The site on this DUF3617 family protein from Halomonas poses a mixed chemical problem. Its strands intersperse greasy side chains with serines, threonines and an aspartate, and a short hydrophobic helix lies alongside. A binder must cover nonpolar surface without leaving buried polar groups short of partners.

Target sequence: MSRLNSLALLALLMPCTLWAQDDFQSGLWRVDMTTFNLPRAEDDAPVSSATDTLCLTPEQAQSPQGVVQALWGQVSCNDVEIGYRDGGAKVSVACGEGDSAMRSVDTLTFDSPTAFISELKTDSHGYTAQTLSEYRWLASDC

The starting binder, a nanobody: QVQLVESGGGLVQAEGSLRLSCLVSGDASIAFEEGWYRQAPGKQREFVARIGFFGSAKYADSVRGRFTISKDNSKKTLYLQMGSLQPEDTAVYYCRLEFFLDYWGQGTQVTVSS

Computed backbone of the complex, before any changes:
């Protein structure tokens, strides 16, 4: 009887690492993207919307690093910086040279093996935009 | 300083094929959608095809089954393979990169003779 109570107490005291997403479902994912000019009000309409699909390989799906590679690995940009945090990542990139560079920060929130969110903020030529992307797993086969 | 340069247009007979290319110069490799639009004389510019950042393709009903959009990120090139061309496909074709800034090419003429 005391061992069941001790185990229940240990489970309640476990850190947020039980909530951190370390691996993902491989296969076909849907991406819904919505872009806003910044600054914006909460009820402003987006300036664009898009839908895409992403194929995560089993290798890519095993870690946050694999997911970041799938999202950013084919992008040919300078000054890529990646920071990993519990349940997320931040990717900073600059694409181009000097004053013409497009600078982006992607803030990733890993919700579950089958869902994550990206908030991309991009500065280019005096414009600032925000793209909110919802990633959701669809199927095991691409 | 993103520039889009279309090529591959020209005069072709009905039922013929053309392949359009759009070379992306500069550093815009994070565009969320890339696409083709066209404008015939006296008409509004219309959507033809688009491809998402990860490769999902969508087509206008008038070209579905005849046209294929693709891209090669290593060559920074967007393609439109056009088959079974008809006179009503005659237009200036424009490539577009879209996310929060719109970038358009200057266009390439496609003329389909009957």
């Amino acid at each position: 009887m005391s061992r069941l109570n001790s185990l229940a107490l240990l489970a309640l005291l476990m850190p947020c690492t039980l909530w951190a997403q370390d691996d993902f479902q491989s296969g076909l994912w849907r991406v819904d993207m919505t872009t806003f000019n910044l600054p914006r009000a909460e009820d402003d309409a987006p300036v664009s919307s898009a839908t895409d699909t992403l194929c995560l390989t089993p290798e890519q799906a095993q870690s946050p690093q694999g997911v970041v590679q799938a999202l950013w690995g084919q992008v040919s940009c300078n000054d890529v910086e990646i920071g990993y945090r519990d349940g997320g990542a931040k990717v900073s990139v600059a694409c181009g040279e000097g004053d013409s560079a497009m600078r982006s920060v992607d803030t990733l929130t890993f919700d579950s093996p089958t869902a994550f969110i990206s908030e991309l903020k991009t500065d280019s030529h005096g414009y600032t935009a925000q793209t909110l992307s919802e990633y959701r797993w669809l199927a095991s086969d691409c | 300083q993103v520039q889009l340069v279309e090529s591959g247009g020209g005069l072709v007979q009905a039922e013929g094929s053309l392949r359009l290319s759009c070379l992306v110069s500069g550093d815009a490799s994070i565009a969320f959608e890339e696409g083709w639009y066209r404008q015939a004389p006296g008409k509004q510019r219309e959507f033809v095809a688009r491809i998402g950042f990860f490769g999902s393709a969508k087509y206008a009903d008038s070209v579905r089954g005849r046209f294929t959009i693709s891209k090669d990120n290593s060559k920074k090139t967007l393609y439109l393979q056009m088959g079974s061309l008809q006179p009503e496909d005659t237009a200036v074709y424009y490539c577009r990169l879209e996310f929060f800034l719109d970038y358009w090419g200057q266009g390439t003429q496609v003329t389909v003779s009957s």

All structures and outcomes here come from a prediction model, and real binding may differ. Numbering is sequential along each chain and follows no antibody scheme. Mutations are always in the binder, and each step modifies the current lead, the best design so far.

## Step 1: S29F, F53R, F54Y

In CDR1, S29 grazes target V75, S76 and C77. In CDR2, F53 rests against target V75, while F54 nestles among target V31, D52, L54, L71 and Y135. Both phenylalanines make backbone hydrogen bonds to target D52. If these mutations were made, would you predict a stronger or weaker binder?

Stronger, and this becomes the current lead. The backbone bonds remain, R53 adds a hydrogen bond to the backbone of target L71, and Y54 adds one to target Y135. F29 finds no consistent partner. The new bonds may help, though their contributions cannot be separated.

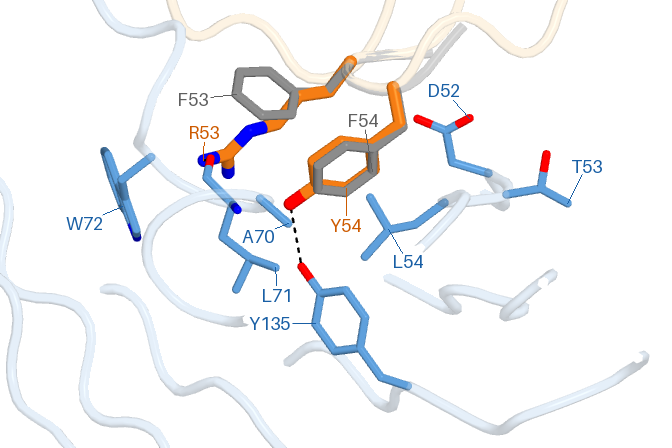
F54Y and F53R near target D52, L71 and Y135, with old side chains gray, new ones orange and target residues blue. Throughout, dashed lines are the polar contacts of just the one model drawn; the description keeps to bonds found in a majority of the models.

## Step 2: D27E

Binder D27 lightly touches target C95, G96, S100, M102 and H125. Would D27E make predicted binding worse or better?

Neither, so the current lead stays. The longer glutamate settles against target C95 and G96, while binder F100 loses contact with target S124. The charge is conserved, and the small changes in packing may cancel.

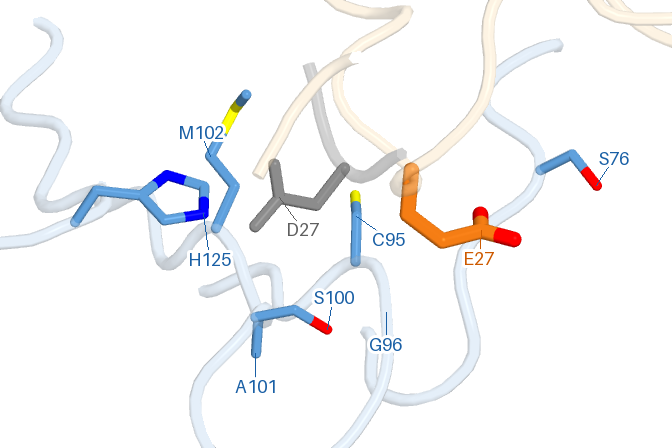
D27E near target C95, G96 and M102.

## Step 3: Y54I, E98L, L101F

Binder Y54 fills the pocket by target L71 and Y135. In CDR3, E98 brushes target S48 and L101 leans on target Y127. Are these mutations expected to increase affinity?

No, a large decrease is expected, and the variant is dropped. The model cannot place it reliably on the target. Branched isoleucine may be a poor substitute for a flat ring, but the other mutations could also be responsible.

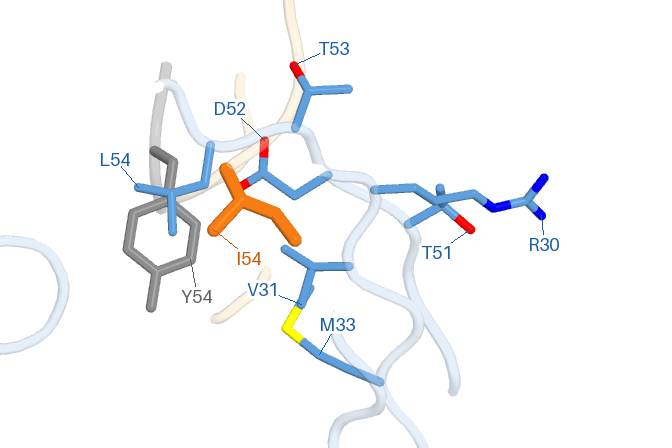
Y54I near target V31, D52 and L54, with the variant laid onto the earlier design's pose.

## Step 4: F32S, G52Y, G55H

Binder F32 lies against target M33, L120 and T131, while binder G52 and G55 just reach target D52. With these mutations, would you predict stronger or weaker binding?

Much weaker, with no dependable binding arrangement, so the current lead stands. Serine gives up a hydrophobic ring, and replacing the glycines with rings may crowd the CDR2 loop.

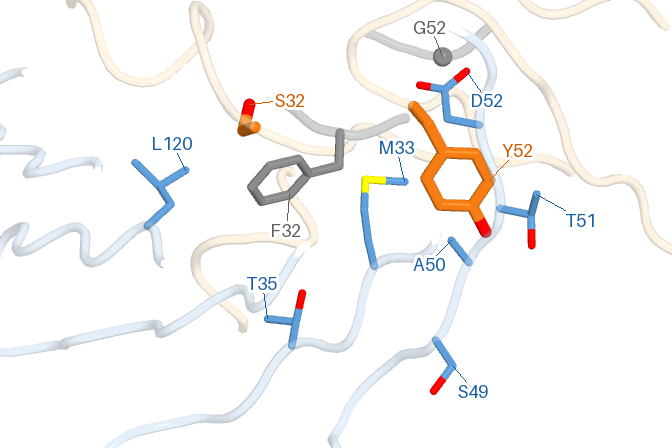
G52Y and F32S near target M33, D52 and L120.

## Step 5: A28L, I30T, G52R, F100P

Binder A28 skims target M102, I30 contacts target W72 and V75, and G52 sits near target D52. Binder F100 covers target T122, S124, Y127 and A129. Would this set make modelled binding worse or better?

Far worse, and it is discarded. No convincing complex emerges, so the cause is uncertain. Threonine brings a hydroxyl to a greasy patch, and arginine may lack room despite the nearby negative charge.

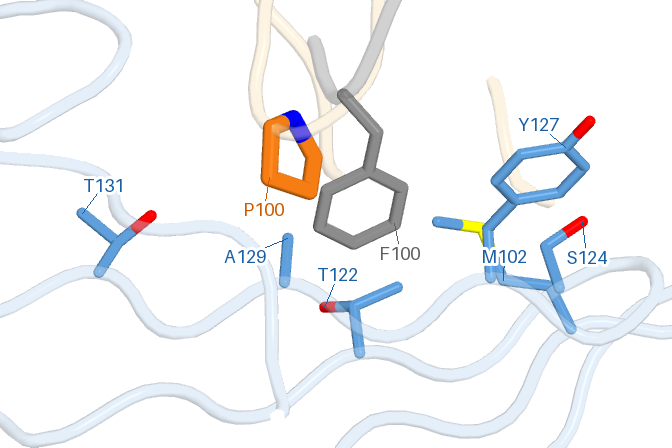
F100P near target T122, S124, Y127 and A129.

## Step 6: D27N, A28S, Y54K

Binder D27 and A28 make only glancing contacts around target M102, whereas Y54 is well enclosed and hydrogen-bonded to target Y135. Is affinity expected to rise with these mutations?

No, it is expected to fall sharply, and the current lead is kept. The model settles on no trustworthy placement. Lysine is the likeliest culprit, since burying a charge among target V31, L54 and L71 should be costly.

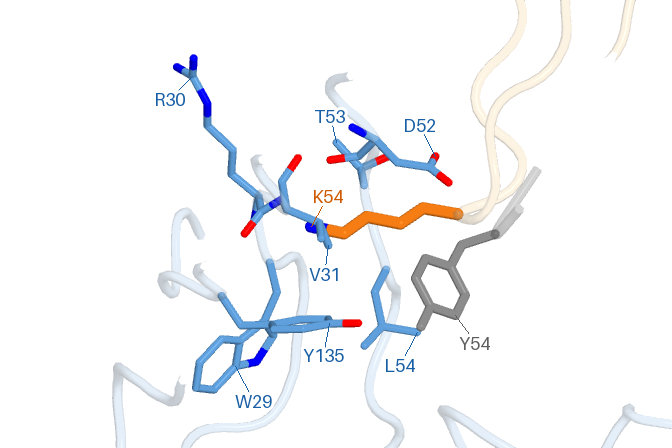
Y54K near target V31, D52, L54 and Y135, with the variant superimposed on the earlier design's pose.

## Step 7: A28I, G52H, F100N

Binder A28 and G52 lie at the fringes of target M102 and D52, respectively, and F100 spans the patch around target Y127. Would you predict a stronger or weaker binder after these mutations?

Much weaker, with an uncertain docking position, so nothing carries forward. Asparagine offers little nonpolar surface, and this is another setback involving a bulky replacement for binder G52.

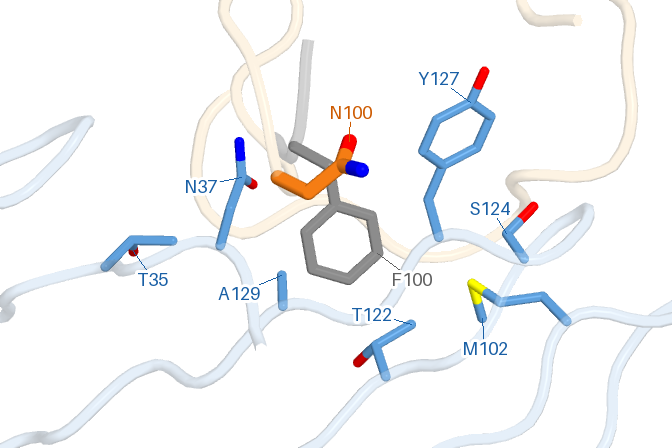
F100N near target T122, Y127 and A129.

## Step 8: I30T, G52D, R53F

Binder I30 meets target W72 and V75, G52 grazes target D52, and R53 hydrogen-bonds to target D52 and L71. Would these mutations make predicted binding worse or better?

Far worse, with no reliable complex, and the current lead remains. The starting binder accommodated F53, so suspicion falls more on the other mutations. The new aspartate may be repelled by target D52.

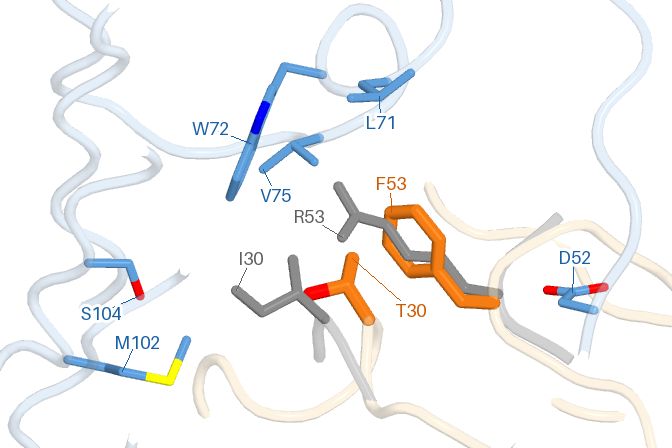
R53F and I30T near target L71, W72 and V75, with the variant overlaid on the earlier design's pose.

## Step 9: F32L, Y54F, K58E, E98L

Binder F32 contacts target M33, L120 and T131, and Y54 hydrogen-bonds to target Y135. Binder K58 and E98 faintly touch target T51 and S48, respectively. Is this combination expected to increase affinity?

Yes, an increase is expected, and it becomes the current lead. L98 now sits against target S48, and F54 keeps the pocket contacts without the bond to Y135. L32 only brushes the target, and E58 has no lasting contact. These contacts do not readily explain the gain, though exchanging a charge for leucine at 98 may help.

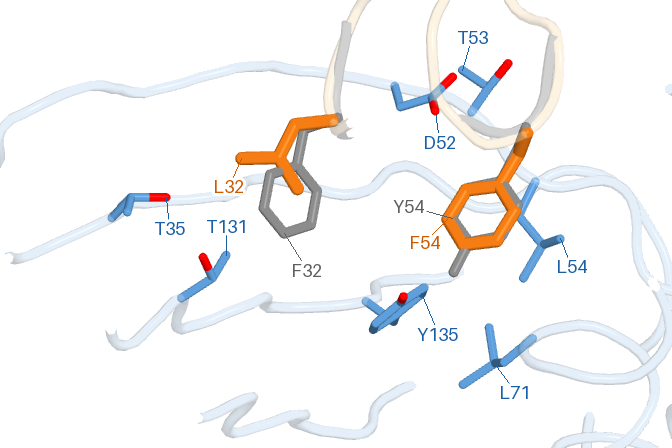
Y54F and F32L near target T35, L71, T131 and Y135.

## Step 10: I30V, E33R, F54L, L98I

Binder I30 rests on target W72 and V75, and E33 grazes target A50. Binder F54 occupies its pocket, and L98 meets target S48. Would you predict that these mutations give a stronger or weaker binder?

Much weaker, so they are dropped. Binder R33 and S56 gain hydrogen bonds to target T51 and D52, respectively. However, V30 moves to target M102, I98 loosens its contact, and the leucine at 54 retains only target L71 and Y135, losing the backbone bond. The lost packing probably outweighs the new bonds.

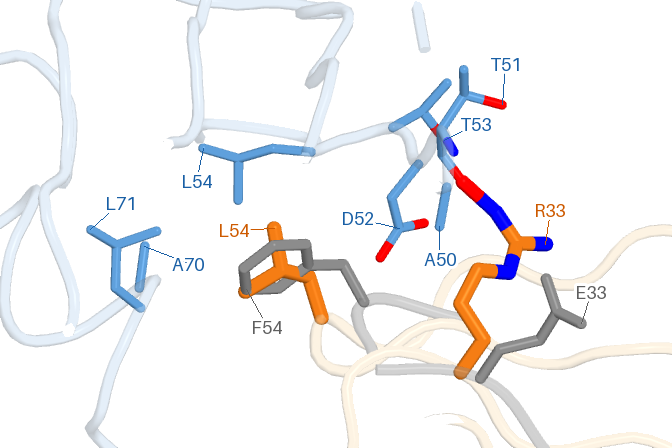
F54L and E33R near target A50, T51, D52 and L71.

## Step 11: F54H

Binder F54 is surrounded by target V31, D52, L54, L71 and Y135. Would F54H make computed binding worse or better?

Worse, and F54 stays. Histidine keeps the backbone bond and adds a hydrogen bond to target Y135, while binder S56 gains one to target D52. Yet contact with target V31 and L71 disappears, suggesting that this pocket rewards a full hydrophobic ring more than extra polar bonds.

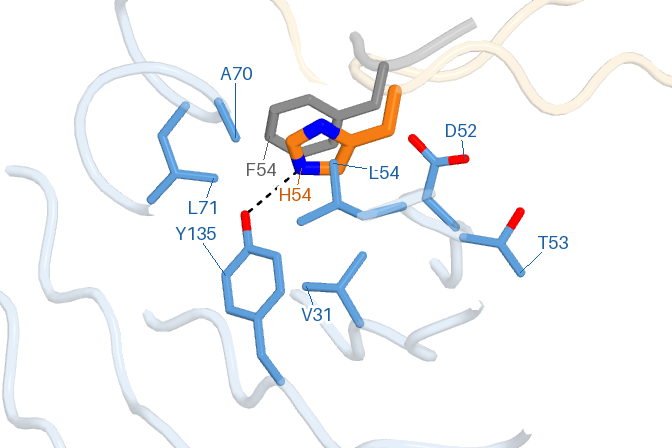
F54H near target V31, L71 and Y135.

## Step 12: R53K, F99L, Y103D

Binder R53 hydrogen-bonds to target D52 and L71, F99 lies against target M102 and T122, and Y103 has no regular partner. Are these mutations expected to raise affinity?

No, a steep drop is expected, leaving the current lead in place. K53 preserves the bonds, and D103 stays clear of the target. The binder shifts, with L99 trading target M102 for A129, F100 leaving A129, and L101 reaching target V47. Losing the ring at 99 may unsettle CDR3, although no step tests that alone.

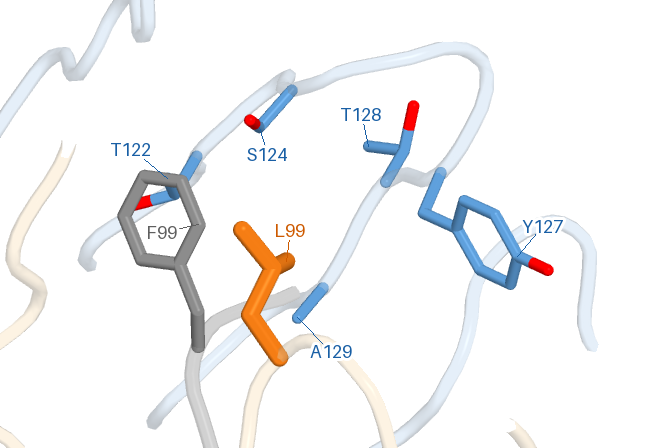
F99L near target T122, Y127 and A129, with the old binder laid onto the new pose.

## Step 13: G52H

Binder G52 makes only slight contact with target D52. With G52H alone, would you predict a stronger or weaker binder?

Weaker, so glycine is retained. Histidine presses against target D52, the binder moves, and its L98 loses contact with target S48. There seems to be little room for a side chain here, which fits every earlier replacement of G52.

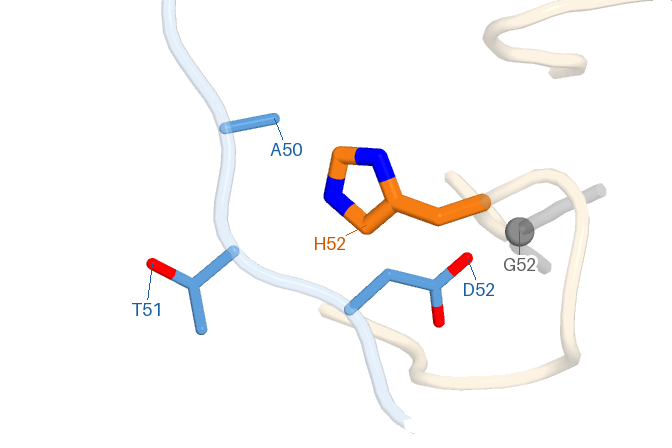
G52H near target A50, T51 and D52.

## Step 14: F100P

Binder F100 now rests against target S124, Y127 and A129. Would F100P make predicted binding worse or better?

Better, and it becomes the current lead. Proline contacts target M102, T122 and Y127. In CDR1, F29 now engages target W72, V75 and C77, while I30 gives up V75. The compact, rigid proline may let both loops seat more closely. Its appearance in step 5 shows how a useful mutation can be hidden in an unfavorable group.

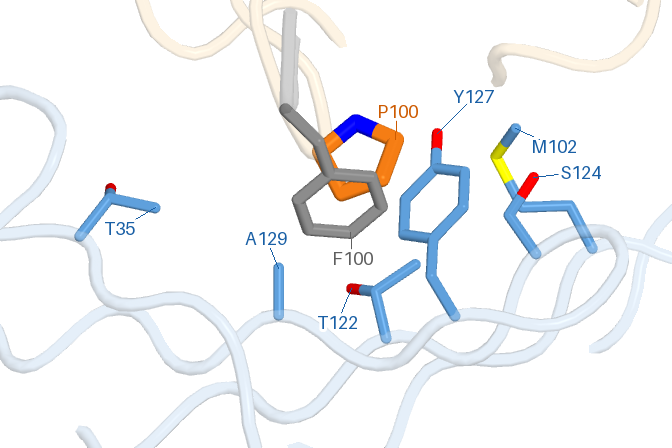
F100P near target M102, T122 and Y127.

## Step 15: L98T

Binder L98 now only skims target T35 and S48. Is L98T expected to increase affinity?

No, a large decrease is expected, and leucine stays. Threonine makes no sustained contact, and binder F29 loses target W72, V93 and M102. Position 98 may help shape the loops. Threonine branches close to the backbone, as does the isoleucine in step 10, and that may distort them.

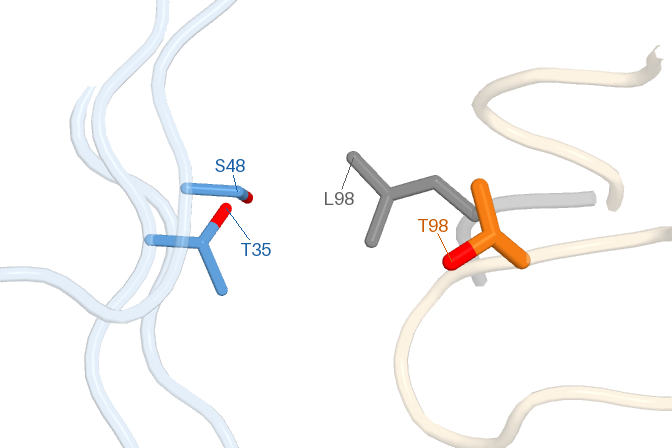
L98T near target T35 and S48.

## What this target wants

The best design is the one from step 14, predicted to bind far better than the start. It carries S29F, F32L, F53R, K58E, E98L and F100P.

Final sequence: QVQLVESGGGLVQAEGSLRLSCLVSGDAFIALEEGWYRQAPGKQREFVARIGRFGSAEYADSVRGRFTISKDNSKKTLYLQMGSLQPEDTAVYYCRLLFPLDYWGQGTQVTVSS

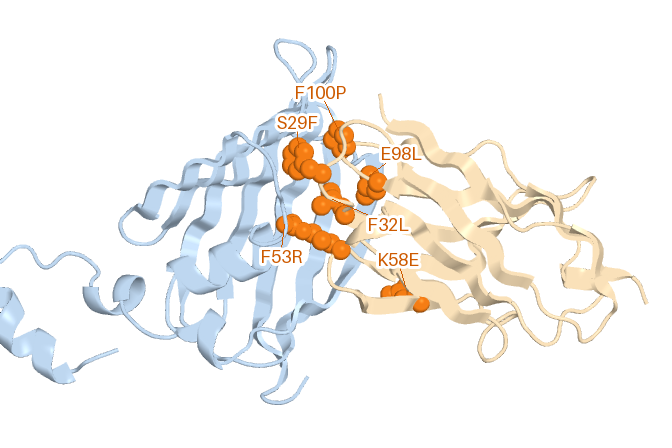
The final complex, with the target pale blue, the binder pale orange and side chains that differ from the start as orange spheres.

The predictions favor hydrophobic anchors supported by backbone hydrogen bonds. Binder position 54 suits phenylalanine or tyrosine, filling the pocket of target V31, L54, L71 and Y135. Binder R53, F54 and S56 make backbone bonds to target D52, and R53 also bonds to target L71. In CDR1, the large ring of F29 covers target W72, V75, C77, V93, C95, M102 and S104, with I30 also against W72. In CDR3, nonpolar F99, P100 and L101 cover the stretch from target M102 and T122 to Y127 and A129, and leucine is favored at 98.

The predictions argue against histidine at binder position 54, bulk at 52 and threonine at 98. Evidence against non-aromatic residues at 54 and 99, or a polar residue at 30, is less certain because it comes from grouped mutations. Extra hydrogen bonds do not appear to repay lost hydrophobic packing at this site.